# A nanobody against a cyclophilin-like domain

The target is a cyclophilin TM1367-like domain-containing protein from Hyphomicrobiales, possibly one domain of a longer chain.

Target sequence: MKLILNMAGRDTCAIEIWEDRYPAVAEALRKILPVTSIAQHGKIVGDLLYFCLPVVMPNEKPQTLTEICKERRAAKGTAGGSVCFYGPRQQICIYYGDDVSPEPFELSYCGEIIEGATEMELAAVKTWTSPGVPLTLRLA

Starting nanobody: EVQLVESGGGVVQPGGSLRLSCVASRITVSTSVLAWYRQTPGNQRDWLATITNDDLLRYADSVKGRFTVSRDNAKNTVYLQMNSLRPEDTALYYCRDKVSGYWGQGTLVTVSS

Predicted complex (target, then binder):
Amino acid sequence: MKLILNMAGRDTCAIEIWEDRYPAVAEALRKILPVTSIAQHGKIVGDLLYFCLPVVMPNEKPQTLTEICKERRAAKGTAGGSVCFYGPRQQICIYYGDDVSPEPFELSYCGEIIEGATEMELAAVKTWTSPGVPLTLRLA
Amino acid sequence: EVQLVESGGGVVQPGGSLRLSCVASRITVSTSVLAWYRQTPGNQRDWLATITNDDLLRYADSVKGRFTVSRDNAKNTVYLQMNSLRPEDTALYYCRDKVSGYWGQGTLVTVSS
């Protein structure tokens, strides 16, 4: 399942949602896309951009953030580029770099950035200094 | 265009200290997000420390307790104080403005007996 994230009127990155491993997340997303939201920075977590979705479901196949970062570093050489669904707060969480605090929270590690990772990092860091960035998420 | 100039690298014995400087132009360090990275040959750049516009300090586990990031707004400069240096700290050290994505040229730190 390929998505396009548009931030502040610009197509910023492409995201793959692994619907074979996360069919419930993929189904929930199909019902609401295209969707508009507001990006916020998760400053105390580190390199985190998040936004809310009109999706109410528990985490699917939950993993701790520590486990997710360890898995990505082993596979990709960086924790950056993970896309997670956080059911407790109805959020997509995008971890765009290696500065990630160990958190007790579990998330659905349901996808990754497949194109535009550098553009996404630049856009995400701007939400730290200029919060409240409009975005849209749509099927590619 | 943003310019970042690192200095203060050199040769030091294990257990020694160095202070790196990153002088910025065409950005204001107090309103941006500045970070230090290091790189050894054949490897990706490793993130070390970040200082944010709202004075949050963040450190990688490998340097926490030994390295301190700070800034002097009057000099538009960010510092990395490196204490208790080890041979594995030998690398090219980079300053980065994360908001613009620009990198400095790097300053070499060599820790050897």

The target's site combines a helical surface between Glu121 and Thr129 with loops that include Lys43 to Asp47 and Asp98 to Pro102. Numbering is sequential along each chain, without an antibody scheme. All structures and changes in binding were computed, not measured.

Each trial edited the reference, the best nanobody so far, and its edits were carried forward only where stated.

## Trial 1

Thr52 to Met in CDR2 was paired with Arg96 to Asn in CDR3. The threonine had packed against target Trp128, and the arginine had formed a salt bridge with target Glu121. Together, the edits appeared to strongly disfavor predicted binding. The complex could not be modelled reliably. Added bulk or lost charge could each have been responsible.

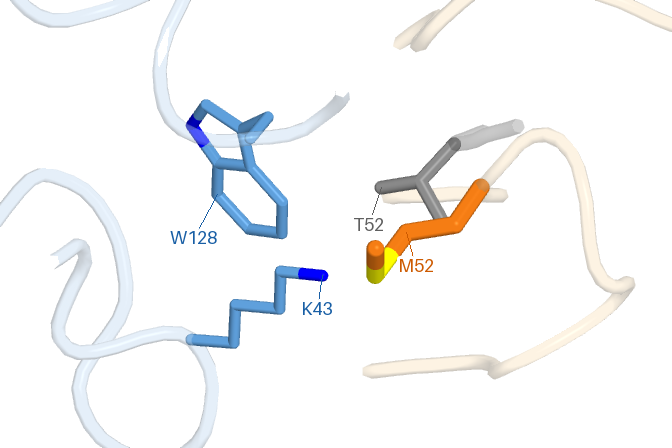
Thr52 to Met near target Lys43 and Trp128, with the old side chain gray, the new one orange and target residues blue. Dashes in these pictures mark polar contacts in a single prediction; the text goes by what most predictions agree on, which may be fewer bonds.

## Trial 2

This trial combined Asp54 to Asn, Val99 to Thr and Gly101 to Arg. In CDR2, the aspartate had paired with target Lys43 and hydrogen-bonded to Trp128. In CDR3, the valine had touched target Val125 and the glycine had grazed Leu122. Predicted binding was far lower, with no dependable placement. Losing the Lys43 salt bridge was one plausible cause among several.

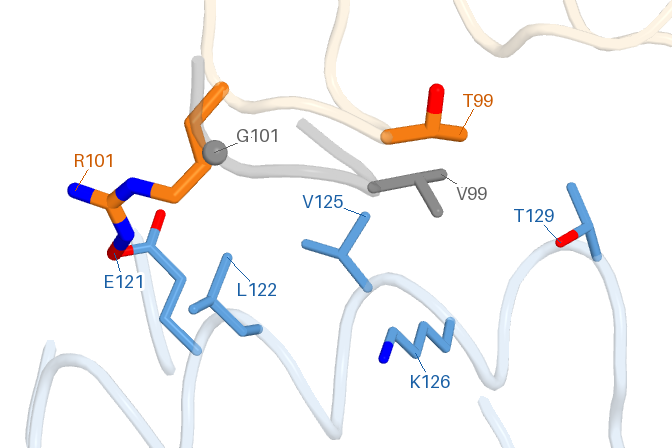
Val99 to Thr and Gly101 to Arg near target Glu121, Leu122 and Val125.

## Trial 3

Thr52 to Leu, Arg58 to Met and Arg96 to Ser came together. The first and last positions had contacted target Trp128 and Glu121, respectively. Arg58, in CDR2, had hydrogen-bonded to the target's Ile44 and Val45 backbone and to Ser101, touched Gly46 and formed a salt bridge with Asp99. In the reference, these edits shifted predicted binding sharply downward. The pose was uncertain, perhaps partly because two salt-bridging charges were gone.

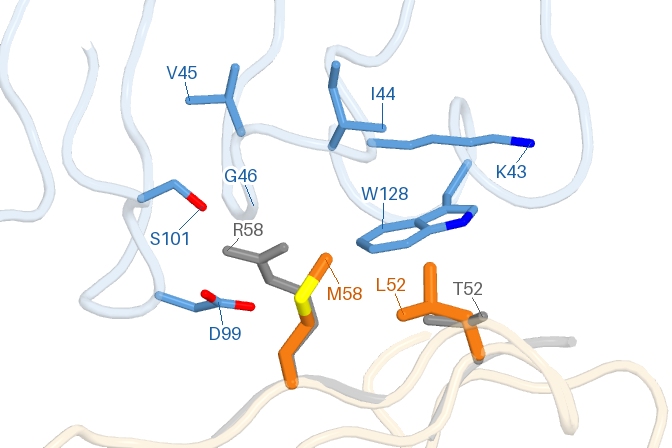
Arg58 to Met and Thr52 to Leu, overlaid on the earlier pose, near target Ile44, Asp99 and Trp128.

## Trial 4

Asn53 to Val accompanied Leu56 to Phe in CDR2. The asparagine had brushed target Trp128 and Thr129, while the leucine had rested against Lys43 and Trp128. The pair appeared highly unfavorable for modelled binding, and no trustworthy pose emerged. The ring may have been too bulky, or the polar asparagine may have been missed.

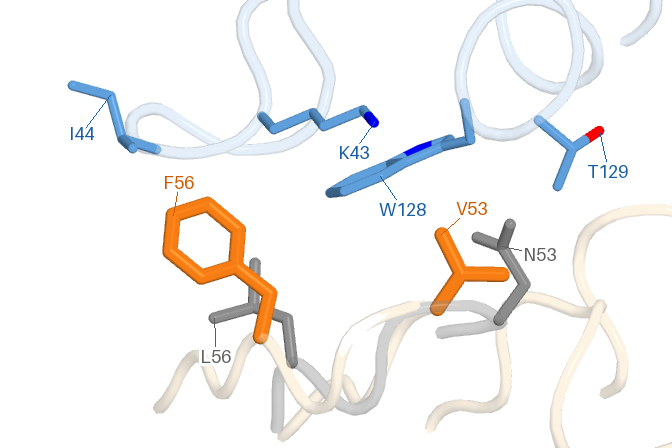
Leu56 to Phe and Asn53 to Val near target Lys43, Trp128 and Thr129.

## Trial 5

Thr52 to Leu was tested alone, changing a contact with target Trp128. Predicted binding was much lower, and the nanobody could not be placed with confidence. There was probably too little room for leucine beside the tryptophan, which may also have contributed in trial 3.

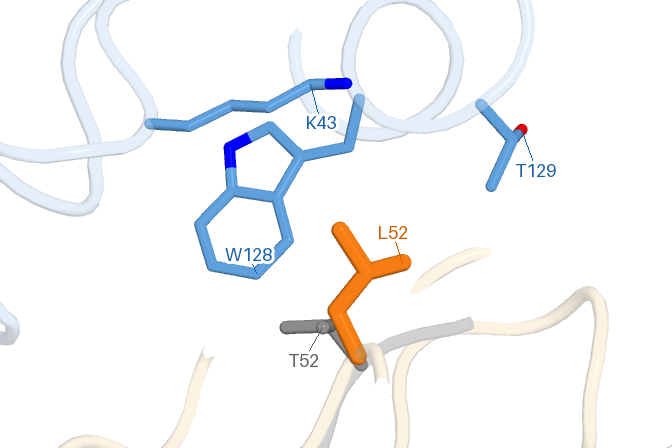
Thr52 to Leu near target Lys43, Trp128 and Thr129.

## Trial 6

Arg58 to Tyr was combined with Ser100 to Gly in CDR3. The arginine had linked the target's Ile44 and Val45 backbone with Asp99 and Ser101, and the serine had lightly touched Leu122. The edits moved predicted binding far in the unfavorable direction, leaving the pose unresolved. Tyrosine's inability to replace a charged, multiple hydrogen-bond donor was the likelier cause.

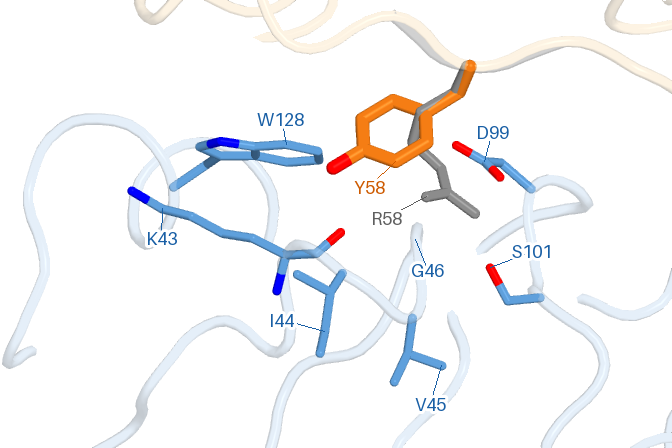
Arg58 to Tyr, overlaid on the earlier pose, near target Ile44, Val45, Asp99 and Ser101.

## Trial 7

Thr52 to Met revisited the contact with target Trp128. On its own, it appeared to strongly disfavor computed binding, and gave no reliable complex. Even a flexible side chain seemed too large here, so this edit could have sufficed for the result of trial 1.

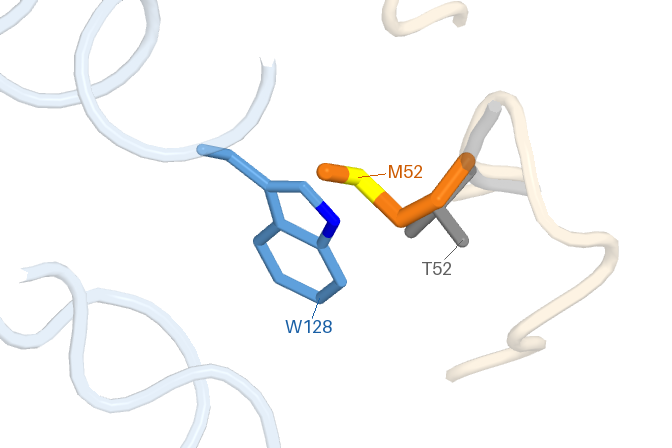
Thr52 to Met beside target Trp128.

## Trial 8

Arg96 to Lys changed the residue paired with target Glu121. Predicted binding held about steady. Lysine kept the salt bridge, suggesting that either long, positive side chain could serve. The reference retained arginine.

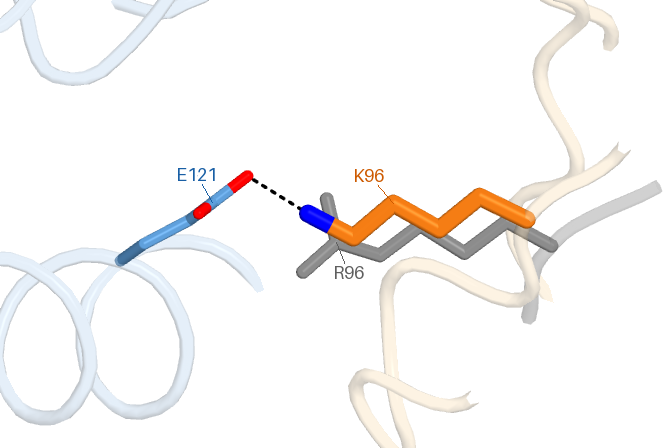
Arg96 to Lys beside target Glu121.

## Trial 9

Asp54 to Val came with Lys98 to Tyr in CDR3. The aspartate had engaged target Lys43 and Trp128, while the lysine had paired with Asp47 and lain against Val125. These edits shifted predicted binding steeply downward, with no credible pose. Each removed a salt-bridging charge, a likely cost that could not be divided between them.

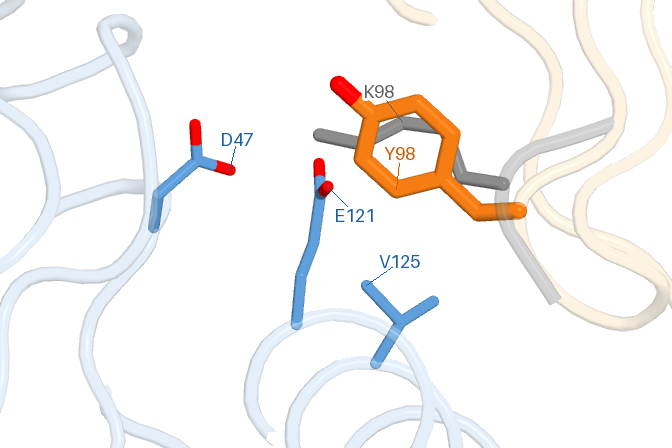
Lys98 to Tyr, overlaid on the earlier pose, near target Asp47, Glu121 and Val125.

## Trial 10

Arg58 to Lys altered the residue linking the target's Ile44 and Val45 backbone to Asp99 and Ser101. Taken alone, it appeared very unfavorable for predicted binding, and the placement became uncertain. Charge was apparently not enough: arginine's broad guanidinium group can reach more partners at once than lysine's single amine.

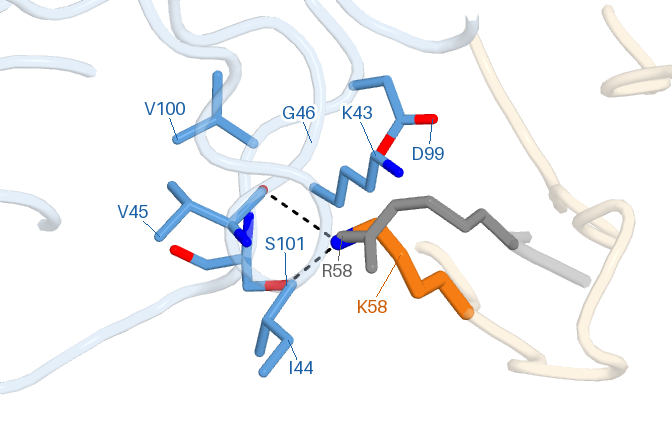
Arg58 to Lys near target Ile44, Val45, Asp99 and Ser101.

## Trial 11

Leu56 to Ser replaced a side chain lying against target Lys43 and Trp128. Modelled binding was lower. Serine made no lasting contact, binder Asp54 lost its salt bridge with target Lys43, and binder Val33 lost touch with target Val125. Leucine's nonpolar bulk had probably steadied the surrounding interface.

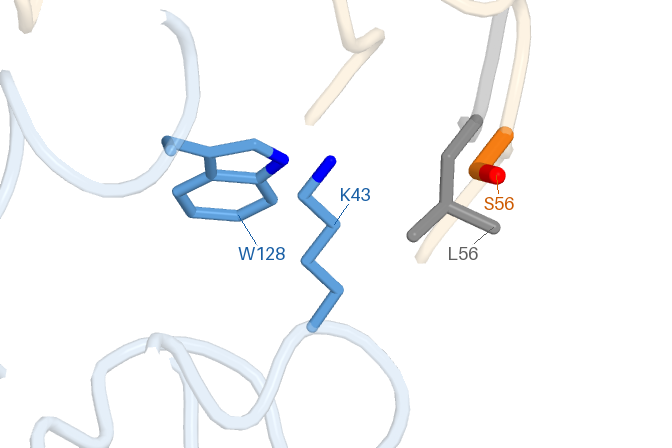
Leu56 to Ser near target Lys43 and Trp128.

## Trial 12

Leu34 to Met in CDR1 joined Thr52 to Val and Asp55 to Gly in CDR2. Only the threonine had made steady contact, with target Trp128. The combination shifted predicted binding unfavorably. Valine still met the tryptophan and the other two positions stayed out of contact, so the contacts offered no explanation.

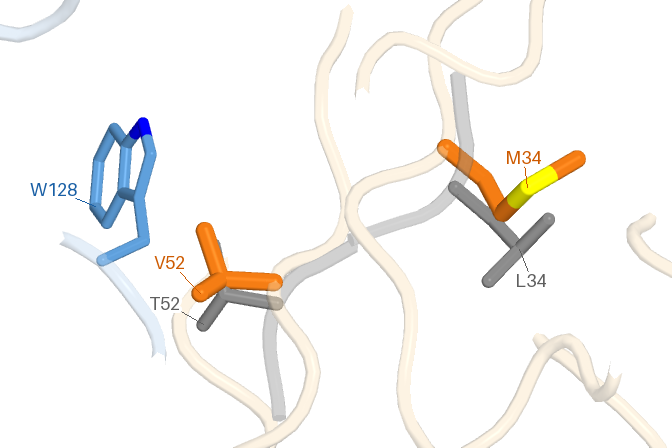
Thr52 to Val and Leu34 to Met, shown with target Trp128.

## Trial 13

Thr52 to Ser was paired with Val99 to Leu. The old residues had touched target Trp128 and Val125, respectively. Together, the edits appeared to favor predicted binding, and both entered the reference. Serine kept the tryptophan contact, while leucine extended across target Val125, Lys126 and Thr129. Wider coverage of the helix may have helped, though neither edit was tested alone.

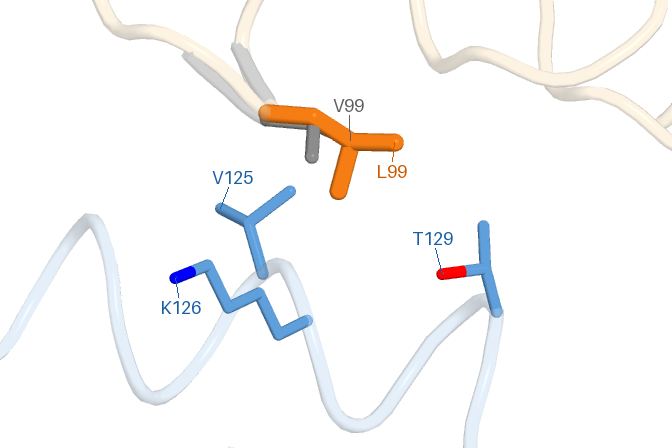
Val99 to Leu near target Val125, Lys126 and Thr129.

## Trial 14

This trial combined Leu34 to Met, Leu56 to Ile and Ser100 to Thr. Leu34 had made no steady contact, Leu56 had met target Lys43 and Trp128, and Ser100 had grazed Leu122. Predicted binding was higher, and all three were carried forward. The new residues kept the same partners, while binder Arg58 lost contact with target Gly46. The contacts did not explain the gain.

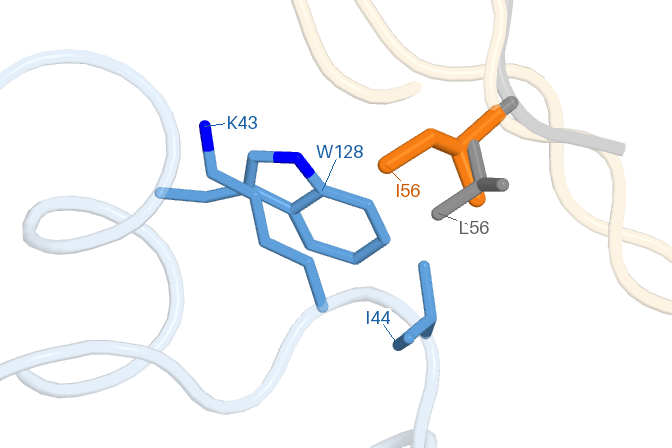
Leu56 to Ile near target Lys43, Ile44 and Trp128.

## Trial 15

Asn53 to Leu changed a residue that now rested against target Thr129. In the reference, it shifted predicted binding sharply downward. Leucine touched both target Trp128 and Thr129. Binder Thr50 gained a hydrogen bond to target Asp99 and binder Arg58 regained target Gly46, but binder Leu99 lost target Lys126. These exchanges hardly explained so large a drop. With trial 4, the result hinted at a preference for a polar side chain.

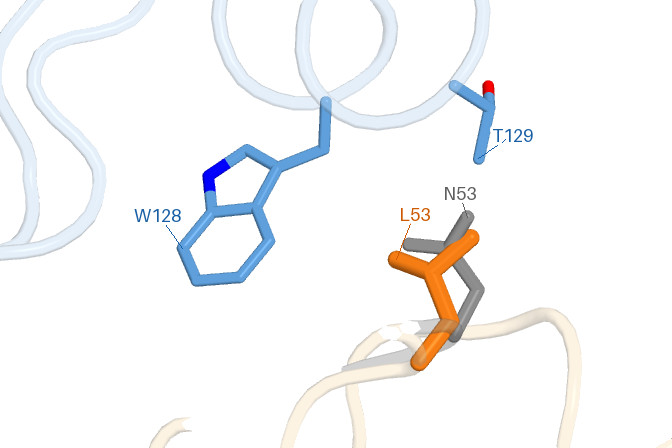
Asn53 to Leu near target Trp128 and Thr129.

## Trial 16

Lys98 to Arg replaced the residue that paired with target Asp47 and lay against Val125. By itself, it appeared to favor computed binding, and it joined the reference. Arginine kept both contacts and added a salt bridge to target Glu121. Binder Thr50 also met target Trp128, although binder Arg58 lost its hydrogen bond to the target's Val45 backbone. Spanning two acidic residues probably accounted for the gain.

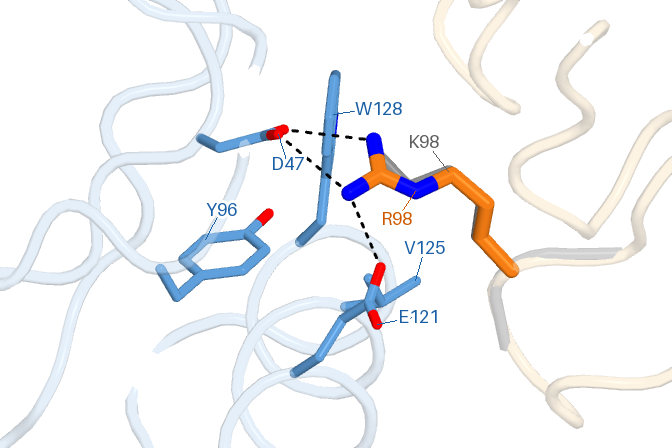
Lys98 to Arg near target Asp47, Glu121 and Val125.

## Trial 17

Ser52 to Gln changed the residue against target Trp128. Predicted binding was far lower. Glutamine kept that contact, but the nanobody moved. Binder Val33, Thr50 and Asn53 lost their packing with target Val125, Trp128 and Thr129, respectively. Binder Thr50 instead hydrogen-bonded to target Asp99, and binder Arg58 reached the target's Lys43 backbone and Gly46. Excess size again seemed the likely cause, this time with a polar side chain.

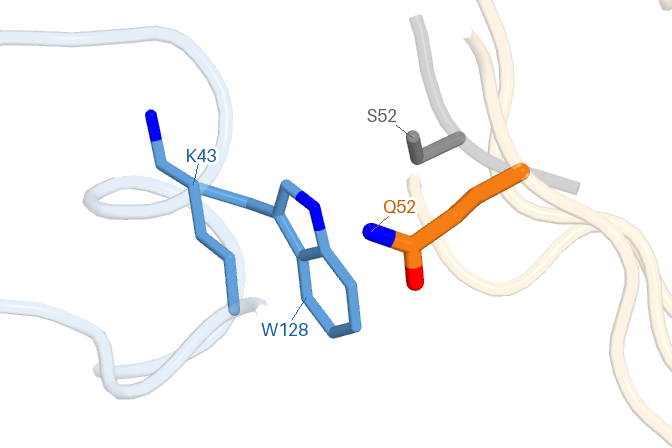
Ser52 to Gln near target Lys43 and Trp128.

## The final design and what the target wants

The best design came from trial 16 and carried Leu34 to Met, Thr52 to Ser, Leu56 to Ile, Lys98 to Arg, Val99 to Leu and Ser100 to Thr. Its predicted binding was far better than the starting nanobody's, and its interface was modelled with confidence.

Final sequence: EVQLVESGGGVVQPGGSLRLSCVASRITVSTSVMAWYRQTPGNQRDWLATISNDDILRYADSVKGRFTVSRDNAKNTVYLQMNSLRPEDTALYYCRDRLTGYWGQGTLVTVSS

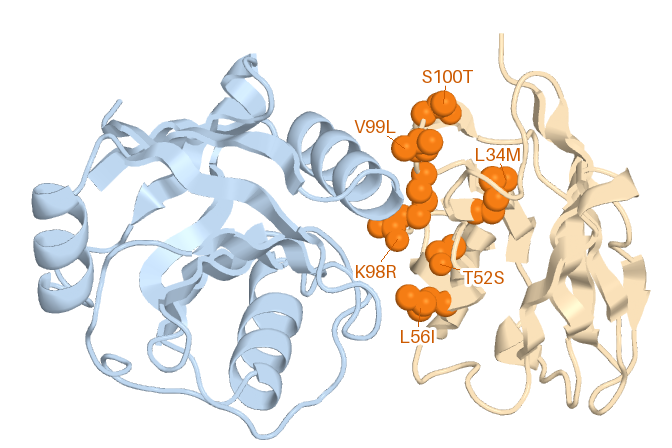
The final complex, with the target pale blue, the binder pale orange and side chains that differ from the start as orange spheres.

The predictions favored a close fit around target Trp128 and Val125. That meant a small residue at binder position 52 and medium aliphatic side chains at 56 and 99, although the final Ser52, Ile56 and Leu99 were never tested individually. Binder Val33 and Thr50 added packing there, while framework Trp47 lay against target Asp98 and Asp99.

They also favored complementary charges: binder Arg58 for target Asp99, Ser101 and the Ile44 backbone, binder Arg98 for target Asp47 and Glu121, and arginine or lysine at binder position 96 for Glu121. Binder Asp54, facing target Lys43 and Trp128, looked worth keeping, though it was only changed alongside other edits.

The clearest things to avoid in the binder, by these predictions, were leucine, methionine or glutamine at 52, leucine at 53, serine at 56, and replacing Arg58, even with lysine.